# A nanobody on a strand-and-helix face: reading the interface residue by residue

## The target and its site

Our target is a DUF5753 domain-containing protein from Actinomadura, and the chain we work with may be only one domain of it.

Target sequence: MSAATKTATAKTCPAWCAGDHADSADYRHHQGRGITPTFGLYASISWSEPLTATARAMDAGPKVFFKVGDGSLSLTAQQATDLAEVMEELERDDAAGLLRDMVARIERAS

The binder is a nanobody, a single antibody domain that reaches its target mostly through three loops, CDR1 to CDR3.

Starting binder: QVQLVETGGGLVQAGGSLRLSCAASGSSFIIERAGWFRQAPGKEREFVATIGIGSGTTYYADSVKGRFTISRDNGKNMVYLQMHSLKPEDTAIYYCAAAILELYYSPFEEIYWGQGTQVTVSS

Backbone model:
């Protein structure tokens, strides 16, 4: 019981955070600067820092928010890496590079 | 708007079993992690179990370890809590909760709650 309710690990902004926080009852939302390398692609890093015991139990860590056209994905670092590999196979190197850049930023801040 | 609906609660004898289900519905959402919480009369809501929807990673409260199993069916947007060896102290309203992203509106997750389902364990 007690181990699952440990104090939230984040206390200051991750290095990638732009500093523009949006808070809710359960979370402090961190977001990095969005990057648009070409029309129809966008990514940013987000993390909903848990502020309550419920949110800490639900924490999944930083995500890559990735948009392609009208579609949006929220990816863990591993999922973003896996998707980058698929994009490389499809010769979509701009999308792959964007995904890998976001993963690298997450990993440097951890 | 995402809705969470619990089913499967009821009255059961001590030592018995129940399976709770949580169905998520709505459009254009992703569940990051889902879980079960419970609240007994006169007590604060407490954590029971969680599961990462993508990863499958589970965590349990010490009081339910070995007796309860959380699982998911991603194709149906369902989360389950299988409960065995039930005790009178497991009597509570059980709530499904999920950290959910509504992709067209925000890159940020929020906690959504179901309405709860009553579990009563008689001695």
């Amino acid at each position: 019981m007690s181990a699952a309710t440990k104090t939230a690990t984040a206390k200051t902004c991750p290095a990638w955070c732009a500093g523009d926080h949006a808070d809710s009852a359960d979370y402090r939302h961190h977001q990095g600067r969005g990057i648009t390398p070409t029309f129809g692609l966008y990514a940013s890093i987000s993390w909903s820092e848990p502020l309550t015991a419920t949110a800490r139990a639900m924490d999944a860590g930083p995500k890559v928010f990735f948009k392609v056209g009208d579609g949006s994905l929220s990816l863990t670092a591993q999922q973003a890496t896996d998707l980058a590999e698929v994009m490389e196979e499809l010769e979509r190197d701009d999308a792959a590079g964007l995904l890998r850049d976001m993963v690298a930023r997450i990993e440097r801040a951890s | 708007q995402v809705q969470l609906v619990e089913t499967g609660g009821g009255l059961v004898q001590a030592g018995g079993s129940l399976r709770l289900s949580c169905a998520a519905s709505g459009s254009s959402f992703i569940i990051e992690r889902a879980g079960w919480f419970r609240q007994a009369p006169g007590k604060e809501r407490e954590f029971v179990a969680t599961i990462g929807i993508g990863s499958g990673t589970t965590y349990y409260a010490d009081s339910v370890k070995g007796r309860f199993t959380i699982s998911r069916d991603n194709g149906k947007n369902m989360v389950y809590l299988q409960m065995h060896s039930l005790k009178p102290e497991d009597t509570a309203i059980y709530y499904c909760a999920a950290a959910i992203l509504e992709l067209y509106y925000s890159p940020f997750e929020e906690i959504y709650w179901g309405q709860g389902t009553q579990v009563t364990v008689s001695s």

Numbering runs straight along each chain as shown. Every structure and outcome in this talk is computed, not measured, so experiments could tell a different story.

Now the site. Target strands supply Y27, H29, Q31, S46, S48, K63 and F65. Beside them sit a helix with T54, A55 and A57, and a loop with M58, D59 and A60. So the surface is mixed: greasy patches, small polar groups, one prominent lysine, and acids at D26 and D59.

On the binder, E32 in CDR1 forms a salt bridge with K63 and an H-bond with S74. R33 lies against M58. CDR3 does much of the rest: P107 covers F65, F108 rests on H29, Q31 and S46, and I111 reaches D26, Y27, T54 and M58. Each mutant changes the working design, and replaces it only if predicted to be better.

## CDR1 and the far half of CDR3

The first mutant carries three swaps: E32F, A34Y and F108Y. Scoring against the target places it far below the working design, as a prediction. E32 held K63 and S74, A34 sat near M58 without much contact, and F108 covered H29, Q31 and S46. The model gives no reliable pose for the mutant, so its new contacts can't be read. One likely factor is charge: phenylalanine cannot pair with K63 as glutamate does.

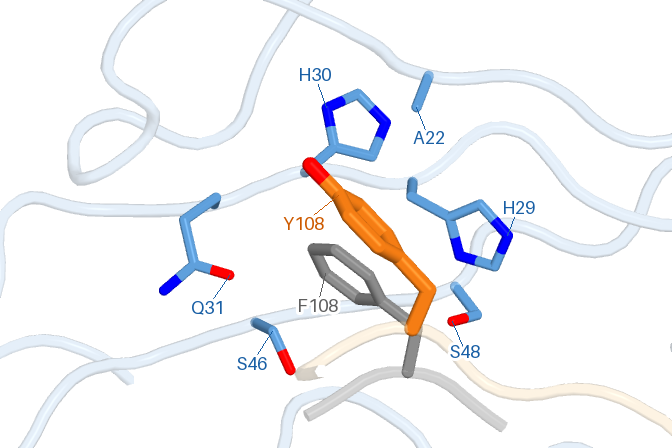
Close-up of F108Y, with the old side chain in gray, the new one in orange, and target residues A22, H29, H30, Q31, S46 and S48 in blue. Each close-up shows one of several predicted models, with close polar atoms joined by dashes; only those that persist from model to model count as bonds in the text.

Next, stay in CDR3 with A97R and P107V. This pair renders the binder far less potent, by prediction. A97 is a small residue near M58; P107 lies on F65, and its backbone H-bonds to S46. Again the pose is untrustworthy. Arginine is much bulkier than alanine and brings a charge, which may be hard to fit beside M58, but the two swaps are not separated.

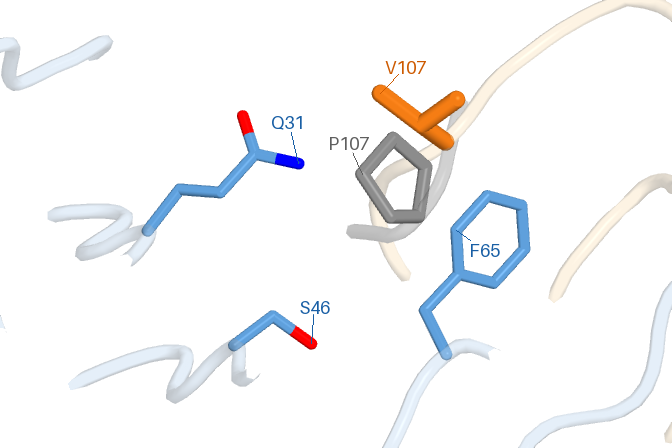
Close-up of P107V laid onto the earlier design's pose, with target residues Q31, S46 and F65.

Now R33F, F108Q and I111H together. Mutant vs. working design: predicted far weaker. R33 had M58, F108 had its H29, Q31 and S46 patch, and I111 spanned D26, Y27, T54 and M58. No dependable pose comes back. Two of these swaps trade greasy side chains for polar ones, which plausibly costs hydrophobic contact.

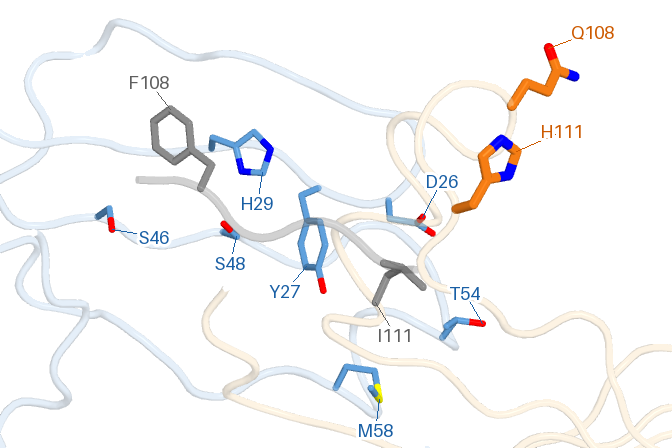
Close-up of F108Q and I111H laid onto the earlier design's pose, with target residues D26, Y27, H29, S46, S48, T54 and M58.

Same stretch of loop, different chemistry: Y104D, E109H and I111M. The prediction places this mutant above the working design, so it becomes the new one. H109 keeps E109's contacts with Y27 and S48, and its backbone now H-bonds to S48. M111 touches D26, A55 and M58, giving up Y27 and T54. Residue 104 has no steady target contact before or after, and T50 loses A57. Methionine is still greasy, which may be why it suits this patch; the share owed to each swap is unknown.

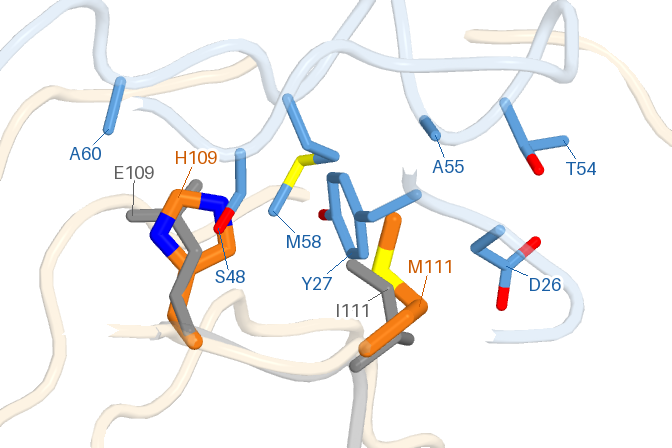
Close-up of I111M and E109H, with target residues D26, Y27, S48, T54, A55, M58 and A60.

Back to CDR1, with R33L and A34P, plus F108I in CDR3. The trio renders the binder far less potent, the model predicts. R33 was on M58, A34 was close by, and F108 was now also touching H30. The mutant's pose is too uncertain to interpret. Isoleucine is greasy but not aromatic, so the flat ring over H29 and Q31 is gone, one possible cost among three.

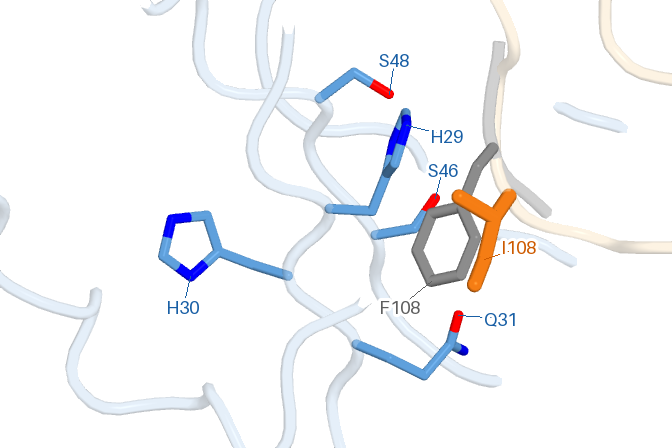
Close-up of F108I, with target residues H29, H30, Q31, S46 and S48.

Then T50R in CDR2, with A97T and H109D in CDR3. Mutant vs. working design: far weaker, as predicted. T50 and A97 had only slight contact around A57 and M58, while H109 held Y27 and S48. We get no pose to rely on. A long, charged arginine facing A57 and M58 looks like a poor match, though H109D may matter as much.

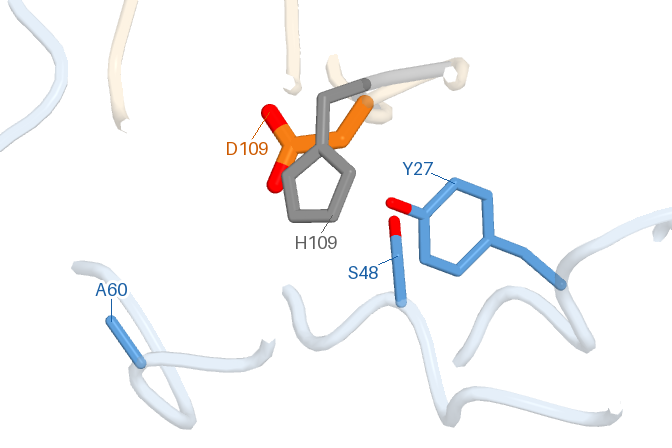
Close-up of H109D, with target residues Y27, S48 and A60.

## The K63 corner and the start of CDR3

Here is a mutant around the target's loop: E32D in CDR1, with A98N and A99L at the start of CDR3. Scoring places it far above the working design, a large predicted gain, and it is carried forward. D32 keeps the salt bridge with K63 and gains A60, but drops the S74 H-bond. N98 stays at the edge of M58, as A98 did. A99 hardly reached the target; L99 now covers Y27, M58, D59 and A60. The extra greasy surface of leucine is a natural explanation, though not an isolated one. The new pose also brings E110 close to D26, two like charges.

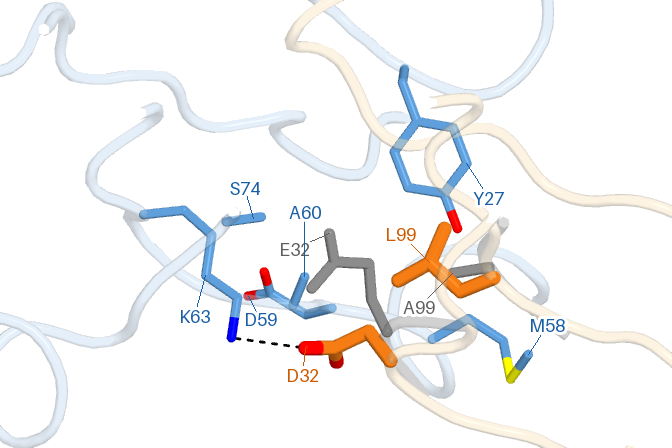
Close-up of E32D and A99L, with target residues Y27, M58, D59, A60, K63 and S74.

With that leucine in place, consider L99A and P107E. Together they render the binder less potent in the prediction. A99 retains only a light touch on Y27 and M58. E107 keeps P107's contact with F65 and backbone H-bond to S46, and even adds an H-bond to Q31. The lost leucine surface probably outweighs that addition. D32 also loses A60.

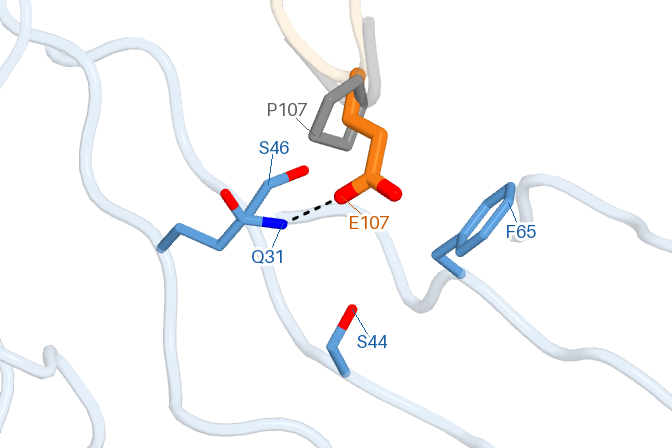
Close-up of P107E, with target residues Q31, S44, S46 and F65.

Three CDR3 swaps come next: N98Q, L101P and P107V. Mutant vs. working design: predicted far weaker. Q98 still only grazes M58, and P101 loses L101's faint contact with S74. V107 rests on S46 but loses both F65 and the backbone H-bond. Those losses at 107 may contribute; elsewhere L99 leaves D59 and H109 leaves A60.

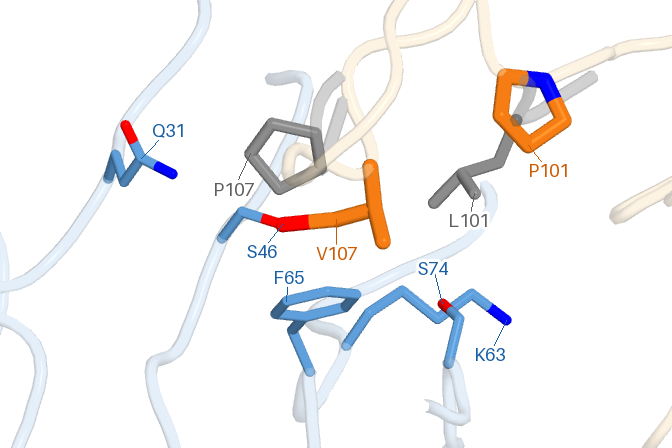
Close-up of P107V and L101P, with target residues Q31, S46, K63, F65 and S74.

A tight cluster now: A34V and G35A in CDR1, A97R in CDR3. The model's ranking puts this mutant far below the working design. All three original residues are small and sit lightly near M58. The model finds no convincing pose, but all three replacements are larger, so crowding is a reasonable suspicion.

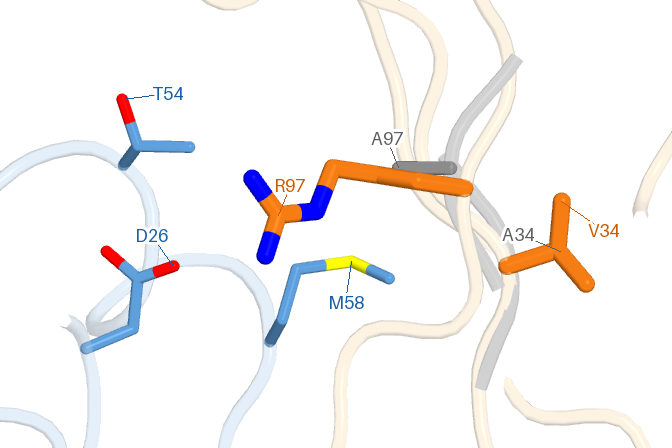
Close-up of A97R and A34V laid onto the earlier design's pose, with target residues D26, T54 and M58.

Next, R33L, L99I and H109L. They render the binder far less potent, by prediction. R33 was on M58, L99 covered Y27, M58, D59 and A60, and H109 touched A60 and K63 with a backbone H-bond to S48. With no solid pose, the contacts can't assign blame. R33L and H109L do remove polar groups, so greasiness alone may not satisfy this mixed surface.

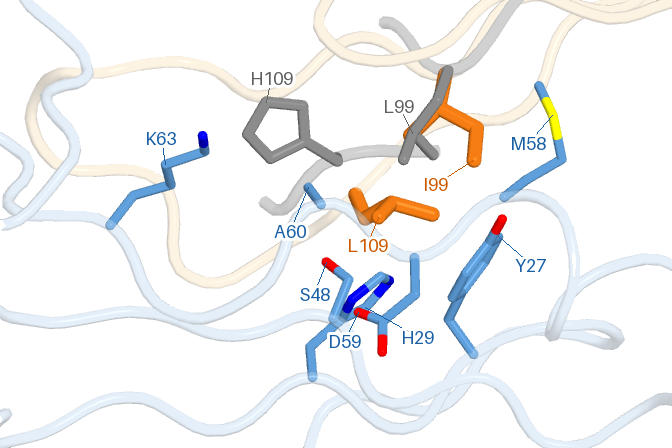
Close-up of H109L and L99I laid onto the earlier design's pose, with target residues Y27, H29, S48, M58, D59, A60 and K63.

What about D32E, N98A and L103Y? Mutant vs. working design: weaker, the model expects. On paper there are gains: E32 keeps the K63 salt bridge and recovers the S74 H-bond, while Y103 adds F65 to L103's contact with S72. A98 still just skims M58. But E32 gives up A60, L99 loses M58 and D59, and F108 loses S46. Perhaps the extra length of glutamate disturbs the corner; the contacts don't settle it.

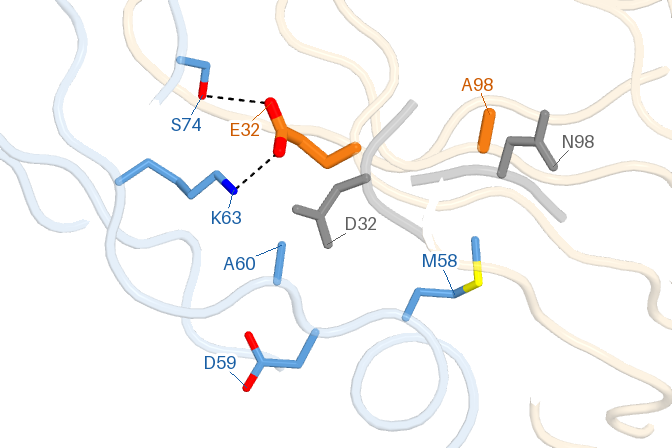
Close-up of D32E and N98A, with target residues M58, D59, A60, K63 and S74.

Keep D32E, and pair it with L99R. Scoring places this mutant far below the working design, again a prediction. D32 had A60 and K63; L99 had its four-residue patch. The resulting pose is not credible enough to describe. Replacing leucine with a charged arginine may sacrifice greasy contact, but D32E changes too.

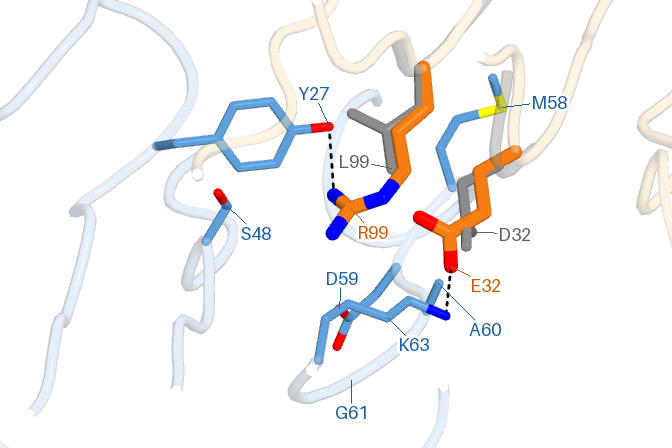
Close-up of L99R and D32E, with target residues Y27, S48, M58, D59, A60, G61 and K63.

L99R returns, now with N98A and L103Y. The set renders the binder less potent, according to the model. This time we can see R99: it forms a salt bridge with D59 and touches M58 and A60, but loses Y27. A98 remains marginal at M58, and Y103 has only a weak hold on S72. The new charge pair apparently does not repay what is lost, which includes D32's contact with A60.

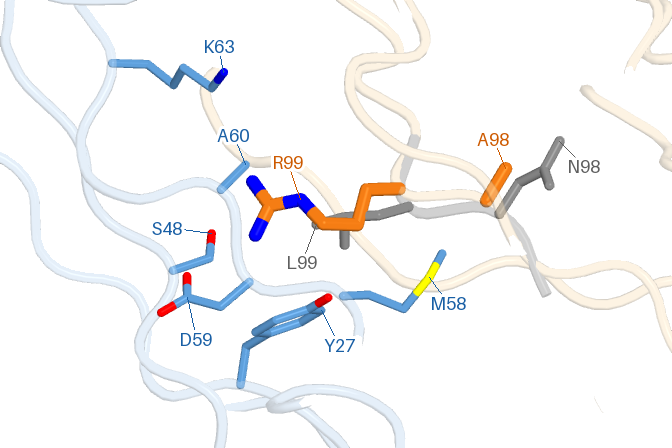
Close-up of L99R and N98A, with target residues Y27, S48, M58, D59, A60 and K63.

Further along CDR3, try N98Q, L103T and P107F. Mutant vs. working design: weaker, in prediction. F107 keeps F65 and the backbone H-bond to S46, and adds Q31. T103, smaller and more polar, loses S72, while Q98 still scarcely meets M58. Bulk at 107 may not compensate for losses elsewhere, including L99's contact with D59.

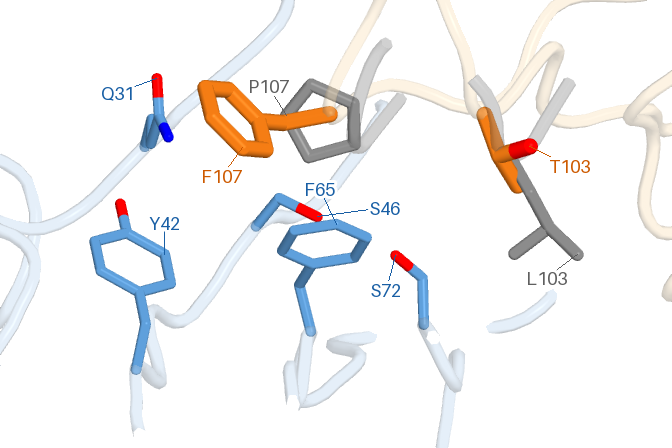
Close-up of P107F and L103T, with target residues Q31, Y42, S46, F65 and S72.

## Outside the contact surface

Now S28G in CDR1 and Y105K in CDR3. The predictions place this mutant above the working design, and it takes over. Neither position has steady target contact before or after, so the contacts don't explain the gain. An effect on the loops themselves is possible, but nothing here shows it.

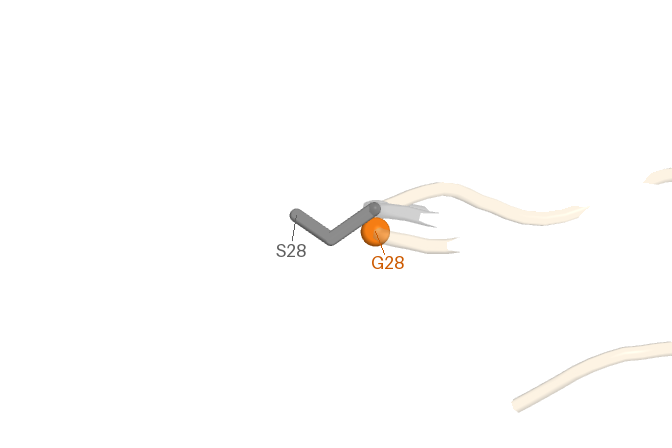
Close-up of S28G, with no target residue close enough to be drawn.

## Back to K63 and the strands

Finally for this corner, D32N, L99W and F108Y. The trio renders the binder far less potent, by prediction. N32 touches K63 and H-bonds to S74, but without a charge it cannot keep the salt bridge. W99 gains an H-bond to Y27 and contacts with S48 and K63, yet loses M58 and D59. Y108 gains A22 and an H-bond to Q31, but loses S46. The missing charge pair is a plausible cost, not a proven cause.

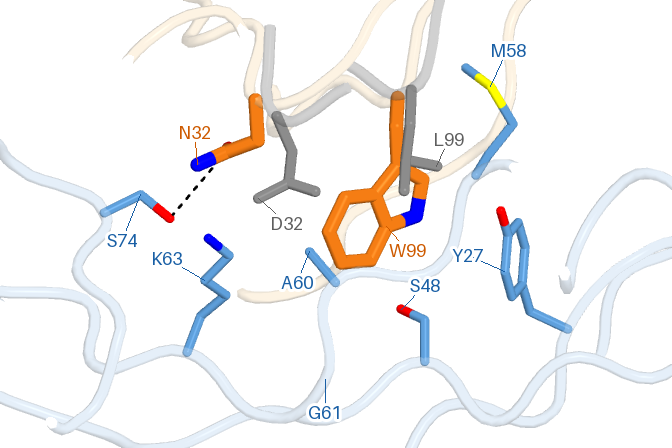
Close-up of L99W and D32N, with target residues Y27, S48, M58, A60, G61, K63 and S74.

The overall best is therefore the S28G and Y105K mutant, built on the two earlier gains and predicted far better than the start.

Final binder: QVQLVETGGGLVQAGGSLRLSCAASGSGFIIDRAGWFRQAPGKEREFVATIGIGSGTTYYADSVKGRFTISRDNGKNMVYLQMHSLKPEDTAIYYCANLILELDKSPFHEMYWGQGTQVTVSS

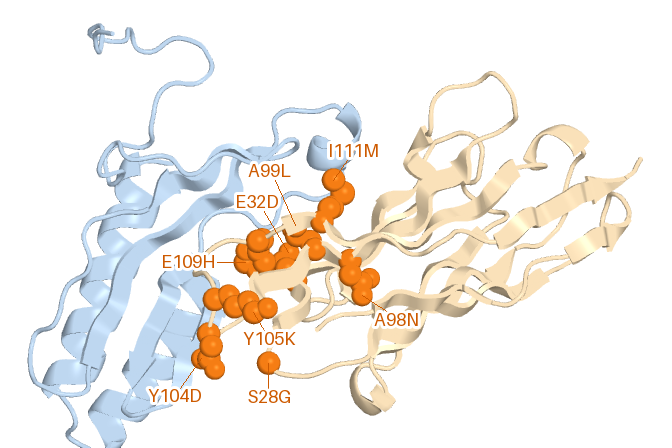
The whole final complex, with the target in pale blue, the binder in pale orange, and the side chains that differ from the start as orange spheres.

## What this site wants from a binder

The predictions favor an acid at binder position 32, facing target K63. Aspartate is in the best design; phenylalanine and asparagine, which cannot make that salt bridge, appear only in far weaker mutants. Returning to glutamate also fares worse, but never alone.

At 99, favor leucine over Y27, M58, D59 and A60. Alanine, isoleucine, arginine and tryptophan all appear in weaker mutants, so neither more bulk nor a salt bridge to D59 is a safe substitute.

At 108, keep phenylalanine on H29, Q31 and S46. At 107, keep proline by F65, with its backbone bonded to S46. At 111, methionine suits the greasy patch around A55 and M58. Histidine at 109 works in the best design, while aspartate and leucine there accompany large predicted losses. R33 also looks worth keeping against M58.

Be wary of bulk at 34 and 97, near M58, and of arginine at 50. Most of these swaps came in groups, so treat each as a lean, not a law. And don't judge by contact gains alone: several weaker mutants make new H-bonds, while one gain comes from positions that never steadily touch the target.